# Nanobody against an *Archangium* TlpA-family protein: binder design notes

## Sequences

The target is a TlpA disulfide reductase family protein from *Archangium*; the sequence shown may be one domain of it. The binder is a nanobody, numbered sequentially along the chain shown.

Target: MVLTFWAPWCGVCKAEASTLSALQGTVGGSAHVLSVAVAYEDEEDVCRFAREHSVDYPVLLGSEELRRAYGVEQFPTTFFVSSEGRLERAAVGYTTRLGLLWRMWL

Starting binder: QVQLQESGGGLVQSGGSLRLSCAASRNIRDIFVIGWYRQAPGNQRELVASILNNDGTNYVDSVKGRFTISRDIAENTVYLQMNSLNPEDTAVYYCKGETIRKGRIESYWGKGTQVTVSS

Folding the sequences together gives this model.
Amino acid sequence: MVLTFWAPWCGVCKAEASTLSALQGTVGGSAHVLSVAVAYEDEEDVCRFAREHSVDYPVLLGSEELRRAYGVEQFPTTFFVSSEGRLERAAVGYTTRLGLLWRMWL
Amino acid sequence: QVQLQESGGGLVQSGGSLRLSCAASRNIRDIFVIGWYRQAPGNQRELVASILNNDGTNYVDSVKGRFTISRDIAENTVYLQMNSLNPEDTAVYYCKGETIRKGRIESYWGKGTQVTVSS
């Protein structure tokens, strides 16, 4: 599973949204993408982002407290989650579909 | 369904040290993040330090160099070592565990332990 933290004002997050949607389609409906929106001023901005960028993976509404607890200082930040449900390495910034697939299989 | 229990609070003089413990009812390797938070009277609860289940640690600037978060997997416990305490550190300290399960953010709070730093 990949767990990504993002913000609706983040330009790089816009580019990564299509990569995450493509990843979801590549793994054939085993939904291994989960996202947490943070650093938003209004929940409507998150909803608008999801509509405008055709986000088809789950979006959870996070908080500034949650962001700080995970140590997320830059967006996007993606954690890889093991089959045992443990956090592994994080990737900061844009990661291509091939980069995501490669890191999921290591 | 994670229970967290804090201990180690108390009264200490300025410049002193305390170690807080947070014992978990379940394997802490399965909790994404465990954090220490504090709340002084009349203030909002604030993050102090956190540790991820990949051993990444985070601290707020006001405690960097003075506080250390760590964990002991065998004892299923997270620690906060607090050194060079000053009266501004006086608060109730809470342990919070947080994970994501079945597409939800799940949070678990302890009851809190009082830390009082006298001048």
């Amino acid at each position: 599973m990949v767990l990504t933290f993002w913000a609706p004002w983040c330009g790089v997050c816009k580019a990564e949204a299509s990569t995450l949607s493509a990843l979801q389609g590549t793994v054939g409906g085993s939904a291994h993408v989960l996202s947490v929106a943070v650093a938003y001023e209004d929940e409507e901005d998150v909803c608008r982002f999801a509509r405008e960028h055709s986000v088809d993976y789950p979006v959870l509404l996070g908080s500034e407290e949650l962001r700080r607890a995970y140590g997320v200082e830059q967006f996007p930040t993606t954690f890889f989650v093991s089959s045992e449900g443990r956090l592994e390495r994080a990737a900061v910034g844009y990661t291509t579909r091939l980069g995501l697939l490669w890191r999921m299989w290591l | 369904q994670v229970q967290l229990q804090e201990s180690g609070g108390g009264l200490v003089q300025s410049g002193g040290s305390l170690r807080l413990s947070c014992a978990a009812s379940r394997n802490i390797r399965d909790i994404f993040v465990i954090g220490w938070y504090r709340q002084a009277p009349g203030n909002q609860r604030e993050l102090v330090a956190s540790i991820l289940n990949n051993d990444g640690t985070n601290y707020v600037d006001s405690v960097k160099g003075r506080f250390t978060i760590s964990r002991d997997i065998a004892e299923n416990t997270v620690y906060l070592q607090m050194n060079s305490l000053n009266p501004e550190d006086t608060a109730v300290y809470y342990c919070k565990g947080e994970t994501i399960r079945k597409g939800r953010i799940e949070s678990y709070w302890g009851k809190g332990t009082q830390v009082t730093v006298s001048s």

Nothing here is measured. The structures are predicted, and each effect on binding is a computational call that rests on how a structure prediction model rates the interface.

## The site

The target offers a mostly greasy surface with a polar rim. Strand residues L3, L34, L60, F79 and V81 supply much of the grease, joined by A69 and Y70 from a helix and L87 from a loop. Charged residues sit around them: E65 and R68 on the helix, R86 in the loop.

In the starting model, the binder's CDR1 and CDR2 cover the middle. F32 packs against L3, Y70, V81 and L87; V33 against A69 and Y70; L52 against Y70, F79 and L87. Polar side chains reach the target's backbone: S50 at A69, N53 at L87, N54 at E88. In CDR3, I100 and I105 meet target leucines, E98 packs on L66, and K96 forms a salt bridge with E65. Binder R29 lies near target R86, two like charges.

Each step below is compared with the incumbent, the best design so far.

## Step 1: S50T and L52N

If we introduce S50T and L52N, what we will see is much looser binding, by prediction. The incumbent stays. S50 hydrogen-bonds to the backbone of A69 and packs on it, while L52 covers Y70, F79 and L87. The model no longer places the variant reliably, so its new contacts can't be read. A likely factor is N52, a polar side chain where a greasy one was buried, though T50 changes at the same time.

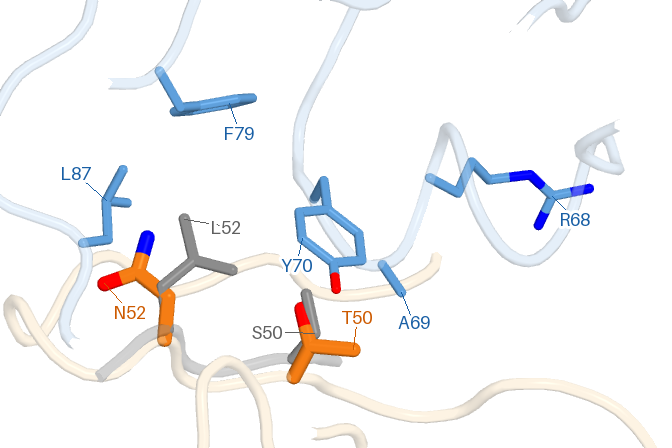
Close-up of S50T and L52N, with the old side chains gray, the new ones orange and target residues R68, A69, Y70, F79 and L87 blue. Throughout, dashed lines are the polar contacts of just the one model drawn; the description keeps to bonds found in a majority of the models.

## Step 2: V33H and L52I

The affinity of the V33H and L52I variant probably sinks well below the incumbent's, which is kept. V33 packs on A69 and Y70, next to L52's patch of Y70, F79 and L87. Neither new side chain gets a dependable placement. H33 brings polarity to a greasy contact, which may hurt; I52 is still hydrophobic, so polarity can't be the complaint there.

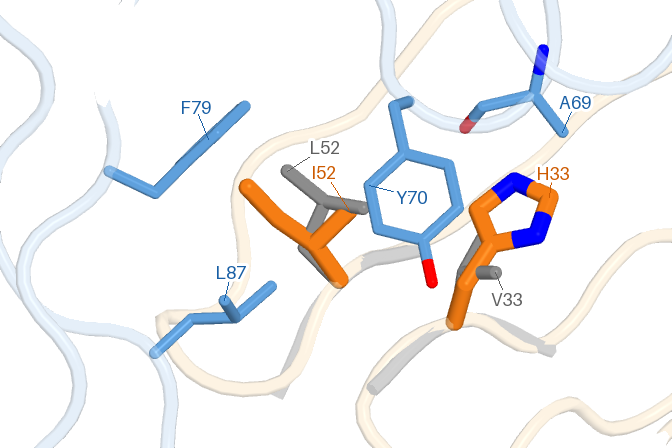
Close-up of V33H and L52I, laid onto the earlier design's pose, with target residues A69, Y70, F79 and L87.

## Step 3: L52Y and N53T

The binder is changed by L52Y and N53T. What follows for binding is a large predicted impairment, and the incumbent is unchanged. Here L52 gives way to a bigger aromatic ring with a hydroxyl, and N53 loses the amide that hydrogen-bonds to the backbone of L87 and packs on R86 and L87. The predicted complex is too uncertain to show what replaces these contacts. Losing the amide is one plausible cause, but the pair doesn't separate it from Y52.

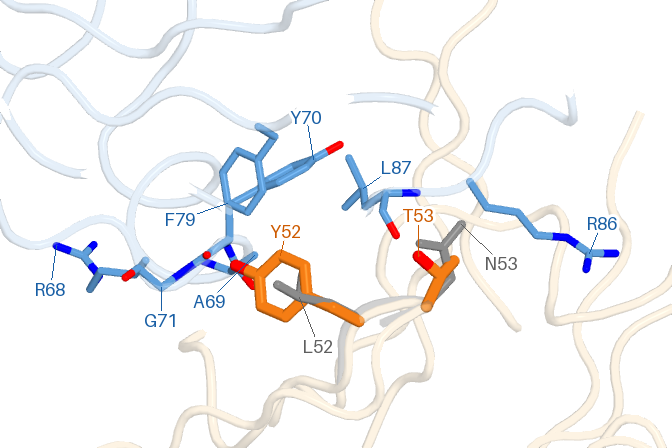
Close-up of L52Y and N53T, laid onto the earlier design's pose, with target residues R68, A69, Y70, G71, F79, R86 and L87.

## Step 4: F32I and L52W

Log: mut = F32I and L52W, ref = the incumbent; predicted result, much worse. The incumbent stands. F32 is the CDR1 ring over L3, Y70, V81 and L87, and I32 keeps the grease but drops the aromatic ring. W52 puts a far larger ring over Y70, F79 and L87. No trustworthy arrangement comes back. Size may be at fault at both positions, one side chain shrinking as its neighbor swells.

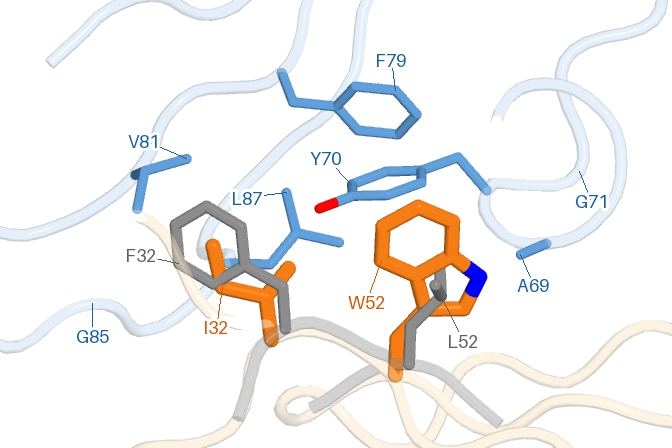
Close-up of F32I and L52W, with target residues A69, Y70, G71, F79, V81, G85 and L87.

## Step 5: V33P and L52T

If we introduce V33P and L52T, what we will see is much looser predicted binding, so the incumbent carries on. V33's packing on A69 and Y70 and L52's on Y70, F79 and L87 are both put at risk, and the model can't settle the variant on the site. T52 is smaller and more polar than leucine, which probably suits this greasy patch poorly. Proline also restricts the backbone of CDR1, so the blame can't be divided.

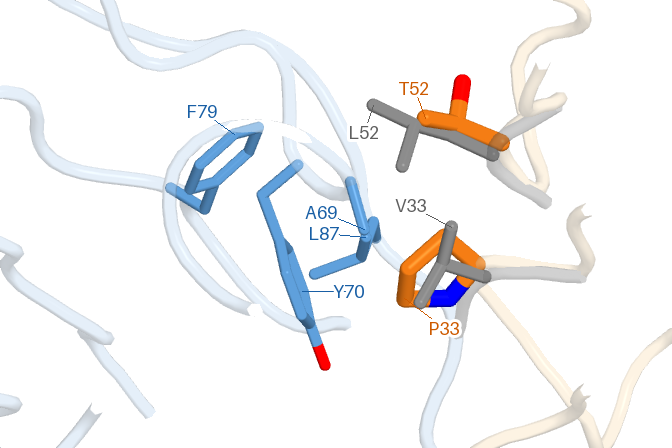
Close-up of V33P and L52T, laid onto the earlier design's pose, with target residues A69, Y70, F79 and L87.

## Step 6: L52F and G56R

The affinity of the L52F and G56R variant probably rises above the incumbent's, and this design becomes the new incumbent. F52 packs on the same Y70, F79 and L87 as leucine did, now with an aromatic ring. G56 had no steady contact; R56 lightly touches G71, F79, L87 and A90.

Other contacts shift. L47 now reaches A69, E98 hydrogen-bonds to Y70, and I100 packs on M1. In exchange, V33 loses A69, N54 loses its bond to E88 and K96 loses its salt bridge with E65. A flat ring against Y70 and F79 may account for part of the gain, but R56 arrives with it.

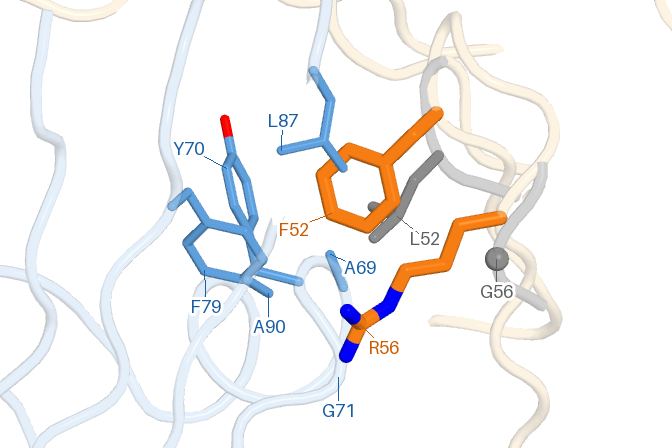
Close-up of L52F and G56R, with target residues A69, Y70, G71, F79, L87 and A90.

## Step 7: S50G and N53G

The binder is changed by S50G and N53G. What follows for binding is a large predicted impairment; the incumbent is retained. S50 bonds to the backbone of A69, and N53 now bonds to the backbone of both G85 and L87 while packing on R86. Glycine has no side chain to do either job. Losing these polar anchors probably explains the result, although the two positions are not tested apart and the variant's own pose is unclear.

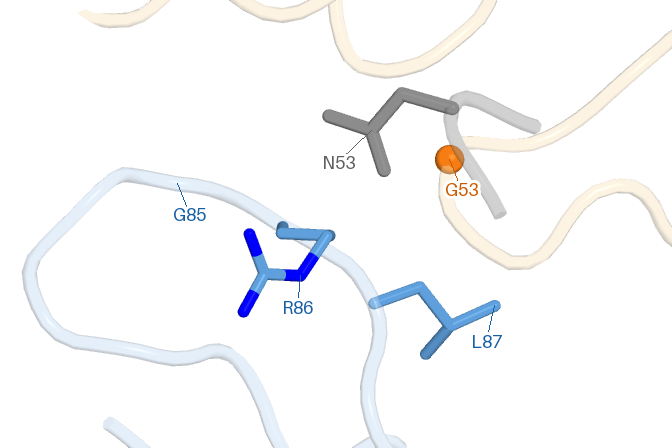
Close-up of N53G, laid onto the earlier design's pose, with target residues G85, R86 and L87.

## Step 8: F52V and I100L

Log: mut = F52V and I100L, ref = the incumbent; predicted result, much worse. Nothing is carried forward. F52 covers Y70, F79 and L87, and I100 packs on M1. Both replacements are hydrophobic, yet the model loses its grip on the complex. V52 is much smaller than phenylalanine and probably leaves the patch underfilled, while I100L is a mild swap whose share is unknown.

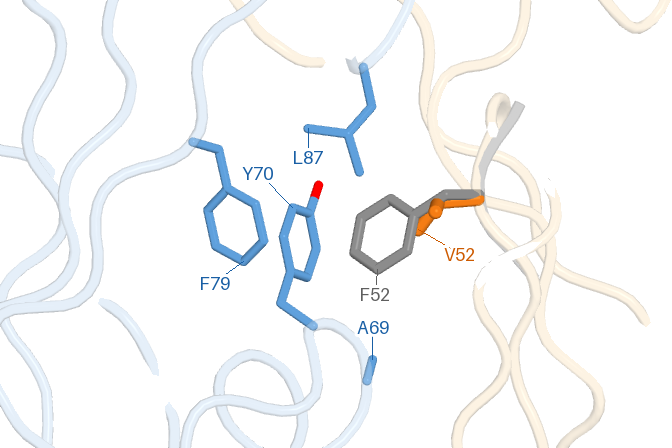
Close-up of F52V, laid onto the earlier design's pose, with target residues A69, Y70, F79 and L87.

## Step 9: R29W and D30E

If we introduce R29W and D30E, what we will see is much looser predicted binding, and the incumbent remains. R29 sits close to R86, like charge near like, and D30 makes only a slight contact with E84. Removing the positive charge might be expected to help, but the prediction goes the other way. The old contacts don't explain why, and the variant has no reliable pose to consult.

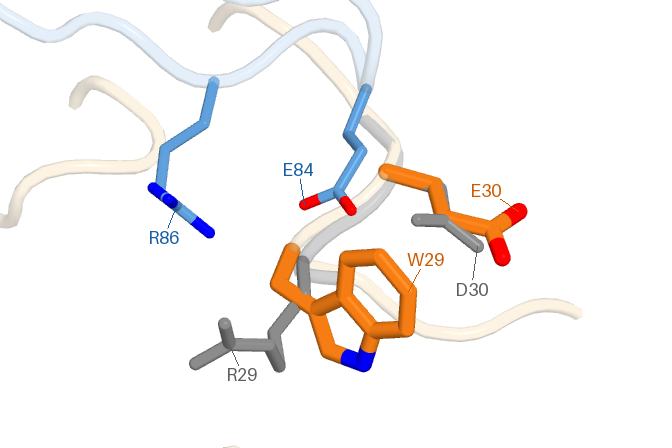
Close-up of R29W and D30E, laid onto the earlier design's pose, with target residues E84 and R86.

## Step 10: V33L and R104Y

The affinity of the V33L and R104Y variant probably rises above the incumbent's, and both mutations are carried forward. V33 packs on Y70 alone; the longer L33 packs on Y70 and A69. In CDR3, residue 104 grazes L34 and L60 both before and after. The extra reach of L33 is the likelier visible reason, though trading a charge for an aromatic ring beside two leucines may also count.

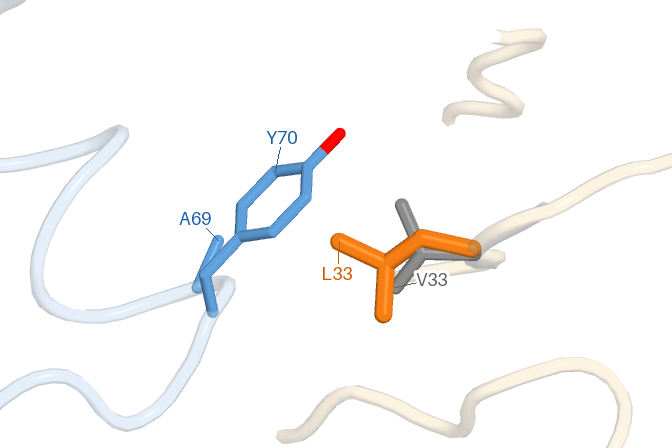
Close-up of V33L, with target residues A69 and Y70.

## Step 11: N54D and G103D

The binder is changed by N54D and G103D. What follows for binding is a predicted enhancement, and the variant is the new incumbent. D54 still packs on L87 but gives up N54's hydrogen bond to that residue's backbone. D103 keeps the faint contact G103 had with L34, P58 and L60. Elsewhere, R56 now packs on L87 and I100 adds L3 to M1. Those gains may help, but the contacts don't show which mutation brings them.

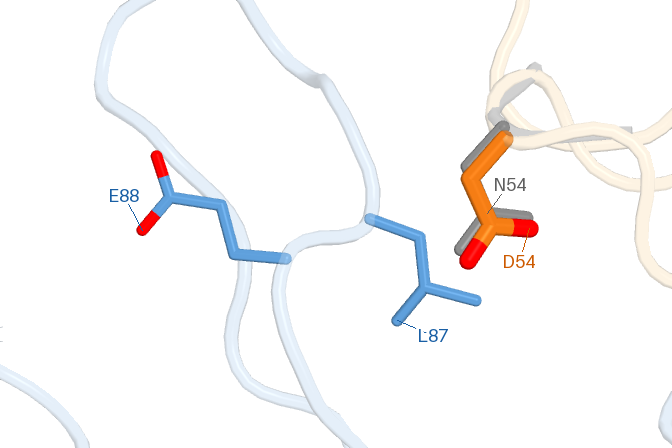
Close-up of N54D, with target residues L87 and E88.

## Step 12: F52T and E98K

Log: mut = F52T and E98K, ref = the incumbent; predicted result, much worse. The incumbent holds. F52 loses its ring over Y70, F79 and L87, and E98, which hydrogen-bonds to Y70 and packs on it, has its charge reversed. The variant's placement is not dependable. A small, polar T52 is a probable liability on this surface; how much K98 adds is open.

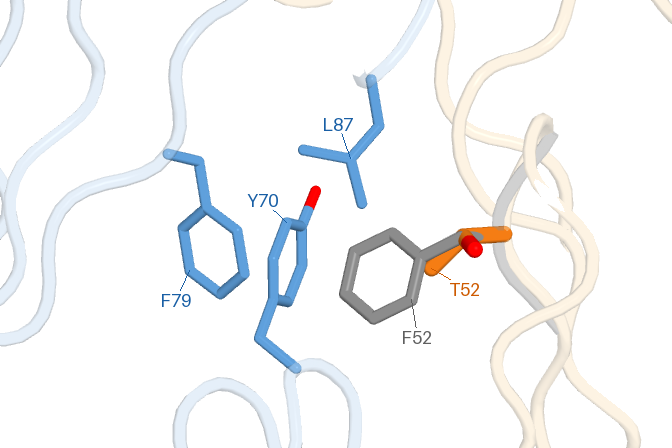
Close-up of F52T, laid onto the earlier design's pose, with target residues Y70, F79 and L87.

## Step 13: L33I and I100K

If we introduce L33I and I100K, what we will see is much looser predicted binding, so neither is kept. This time the binder settles in a different pose. L33 leaves A69 and Y70, and I33 packs on E64 instead. I100 leaves M1 and L3, and K100 packs on W9 and E41, with a salt bridge to E41. A charged lysine is probably a poor match for the greasy spot I100 occupied, and its new salt bridge doesn't make up the loss.

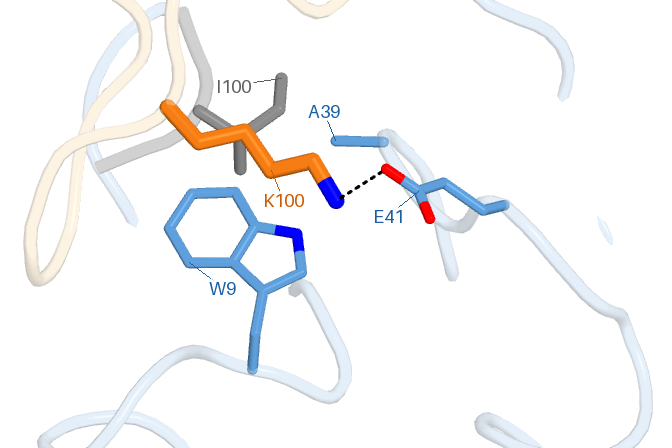
Close-up of I100K, with the old binder laid onto the new pose and target residues W9, A39 and E41.

## Step 14: F32Y and N53Q

The affinity of the F32Y and N53Q variant probably sinks well below the incumbent's, which stays in place. F32 now packs on Y70, F79, V81, R86 and L87; N53 bonds to the backbone of G85 and L87. Both swaps look conservative: Y32 adds a hydroxyl, and Q53 keeps the amide on a longer chain. The model still can't fix the complex. Perhaps the fit is tight enough for small additions to matter, but the pair leaves the cause shared.

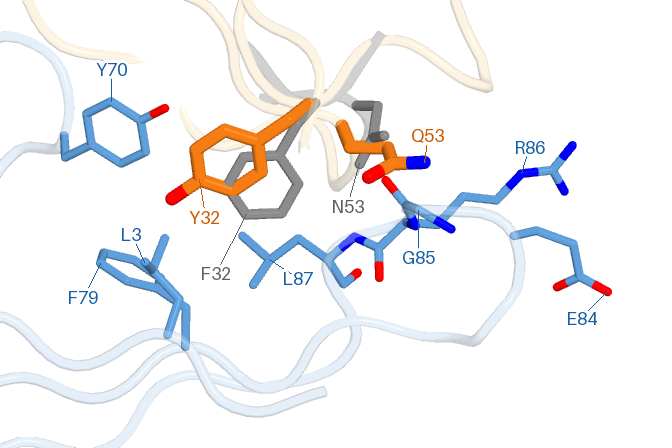
Close-up of F32Y and N53Q, laid onto the earlier design's pose, with target residues L3, Y70, F79, E84, G85, R86 and L87.

## Step 15: F32A and Y104L

The binder is changed by F32A and Y104L. What follows for binding is a large predicted impairment, and the incumbent is kept. A32 holds on to L87 only, losing Y70, F79, V81 and R86. Residue 104 grazes L34 and L60 as before. I100 shifts onto V81 and L87, but N53 loses its bond to G85, and D54 and R56 both come off L87. The missing ring is the probable main cause, since the contacts at 104 don't change.

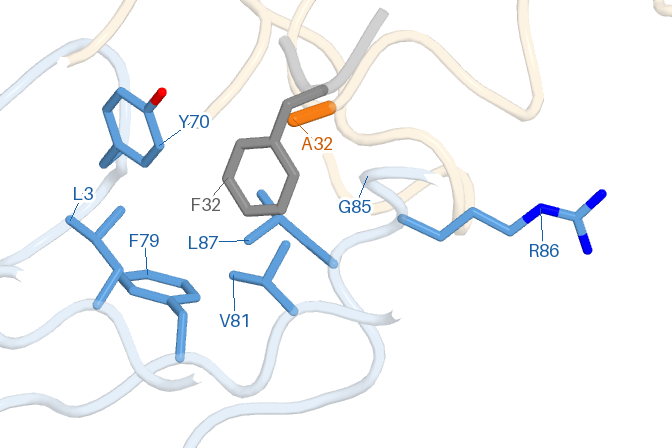
Close-up of F32A, with target residues L3, Y70, F79, V81, G85, R86 and L87.

## Step 16: I100L and Y104S

Log: mut = I100L and Y104S, ref = the incumbent; predicted result, about equivalent. The incumbent is not replaced. L100 keeps M1 and L3 and adds V81, while F32 gives up R86. S104 touches L34 and L60 as lightly as Y104 did. Leucine and isoleucine are equal in size and both greasy, so position 100 probably accepts either, unless opposite effects at the two sites cancel.

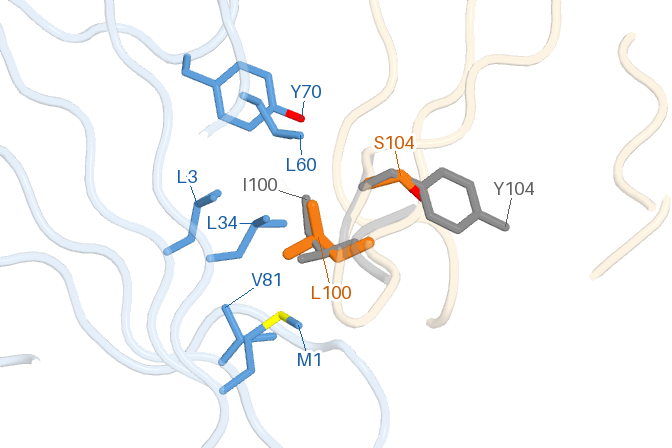
Close-up of I100L and Y104S, with target residues M1, L3, L34, L60, Y70 and V81.

## Step 17: F32Y and E98M

If we introduce F32Y and E98M, what we will see is much looser predicted binding, and the incumbent stays. Y32 again puts a hydroxyl on the ring that packs on Y70, F79, V81, R86 and L87. M98 can't replace the hydrogen bond E98 makes to Y70. Without a credible pose, the two can't be weighed separately; the lost polar contact is one plausible reason.

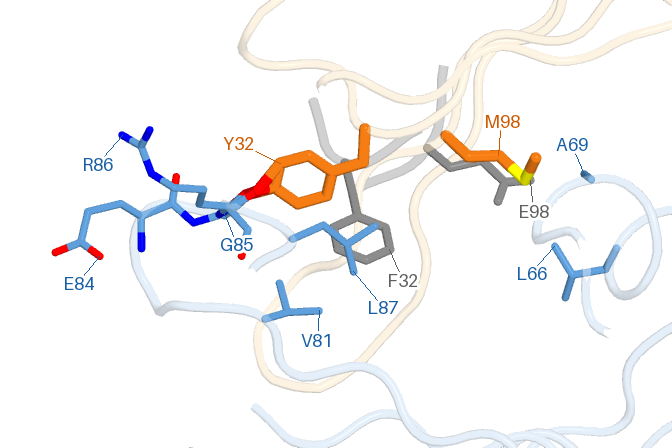
Close-up of F32Y and E98M, with target residues L66, A69, V81, E84, G85, R86 and L87.

## Step 18: D30T and F52K

The affinity of the D30T and F52K variant probably sinks well below the incumbent's, and neither mutation is adopted. D30 now forms a salt bridge with R86, which an uncharged threonine can't make. F52 covers Y70, F79 and L87, where K52 would place a positive charge. No firm pose emerges. Either loss could plausibly weaken the interface.

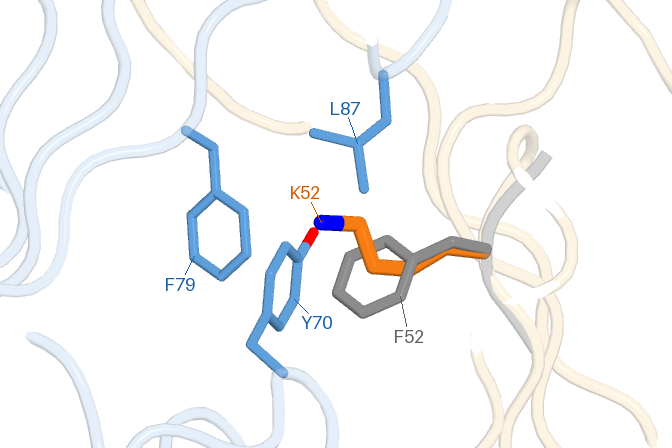
Close-up of F52K, laid onto the earlier design's pose, with target residues Y70, F79 and L87.

## The final design

The best design is the one from step 11. It carries V33L, L52F, N54D, G56R, G103D and R104Y, and is predicted to bind far better than the start.

Final binder: QVQLQESGGGLVQSGGSLRLSCAASRNIRDIFLIGWYRQAPGNQRELVASIFNDDRTNYVDSVKGRFTISRDIAENTVYLQMNSLNPEDTAVYYCKGETIRKDYIESYWGKGTQVTVSS

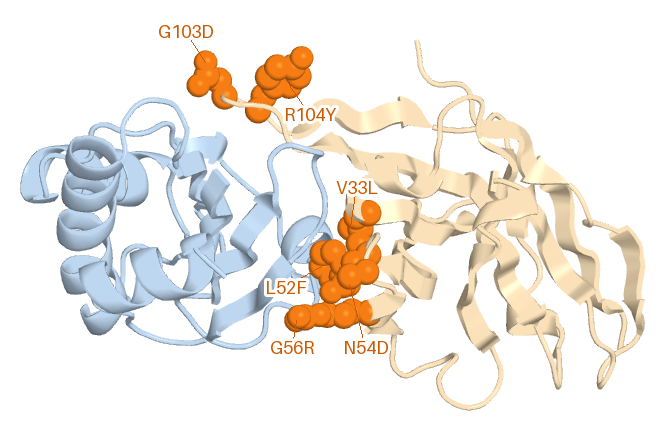
The whole final complex, target pale blue and binder pale orange, with the side chains that differ from the start as orange spheres.

## What this target wants from a binder

The predictions favor a greasy, well-filled center. Position 52 does best with phenylalanine over Y70, F79 and L87. Every other replacement tried there, whether small, polar, charged or a different aromatic, comes out much worse, always alongside a second mutation. Position 32 also appears to want phenylalanine: isoleucine, alanine and tyrosine all fare badly in pairs, and alanine gives the clearest evidence because the model shows the contacts it loses. At 33, leucine on A69 and Y70 is favored over valine, while histidine, proline and isoleucine appear only in losing pairs.

Around that center, polar side chains seem to matter for reaching the target. Keep S50 for the backbone of A69 and N53 for the backbone of G85 and L87; no substitute tried at either is predicted to hold up, though none is tested alone. E98, bonded to Y70, and D30, paired with R86, deserve the same caution. R29 is best left alone too, despite its like charge near R86, with the reason unresolved.

Position 100 wants a hydrophobic side chain near M1 and L3. Isoleucine and leucine look interchangeable, and lysine goes with a shifted pose and a poor result. Position 104 is more forgiving, since its contacts stay slight whatever is there. The acids at 54 and 103 and the arginine at 56 belong to winning pairs, so they are worth keeping, but their separate worth is unknown.

What to avoid, on these predictions, is polarity or charge in the greasy center, undersized side chains at 32 and 52, and the loss of the polar groups that reach the target's backbone.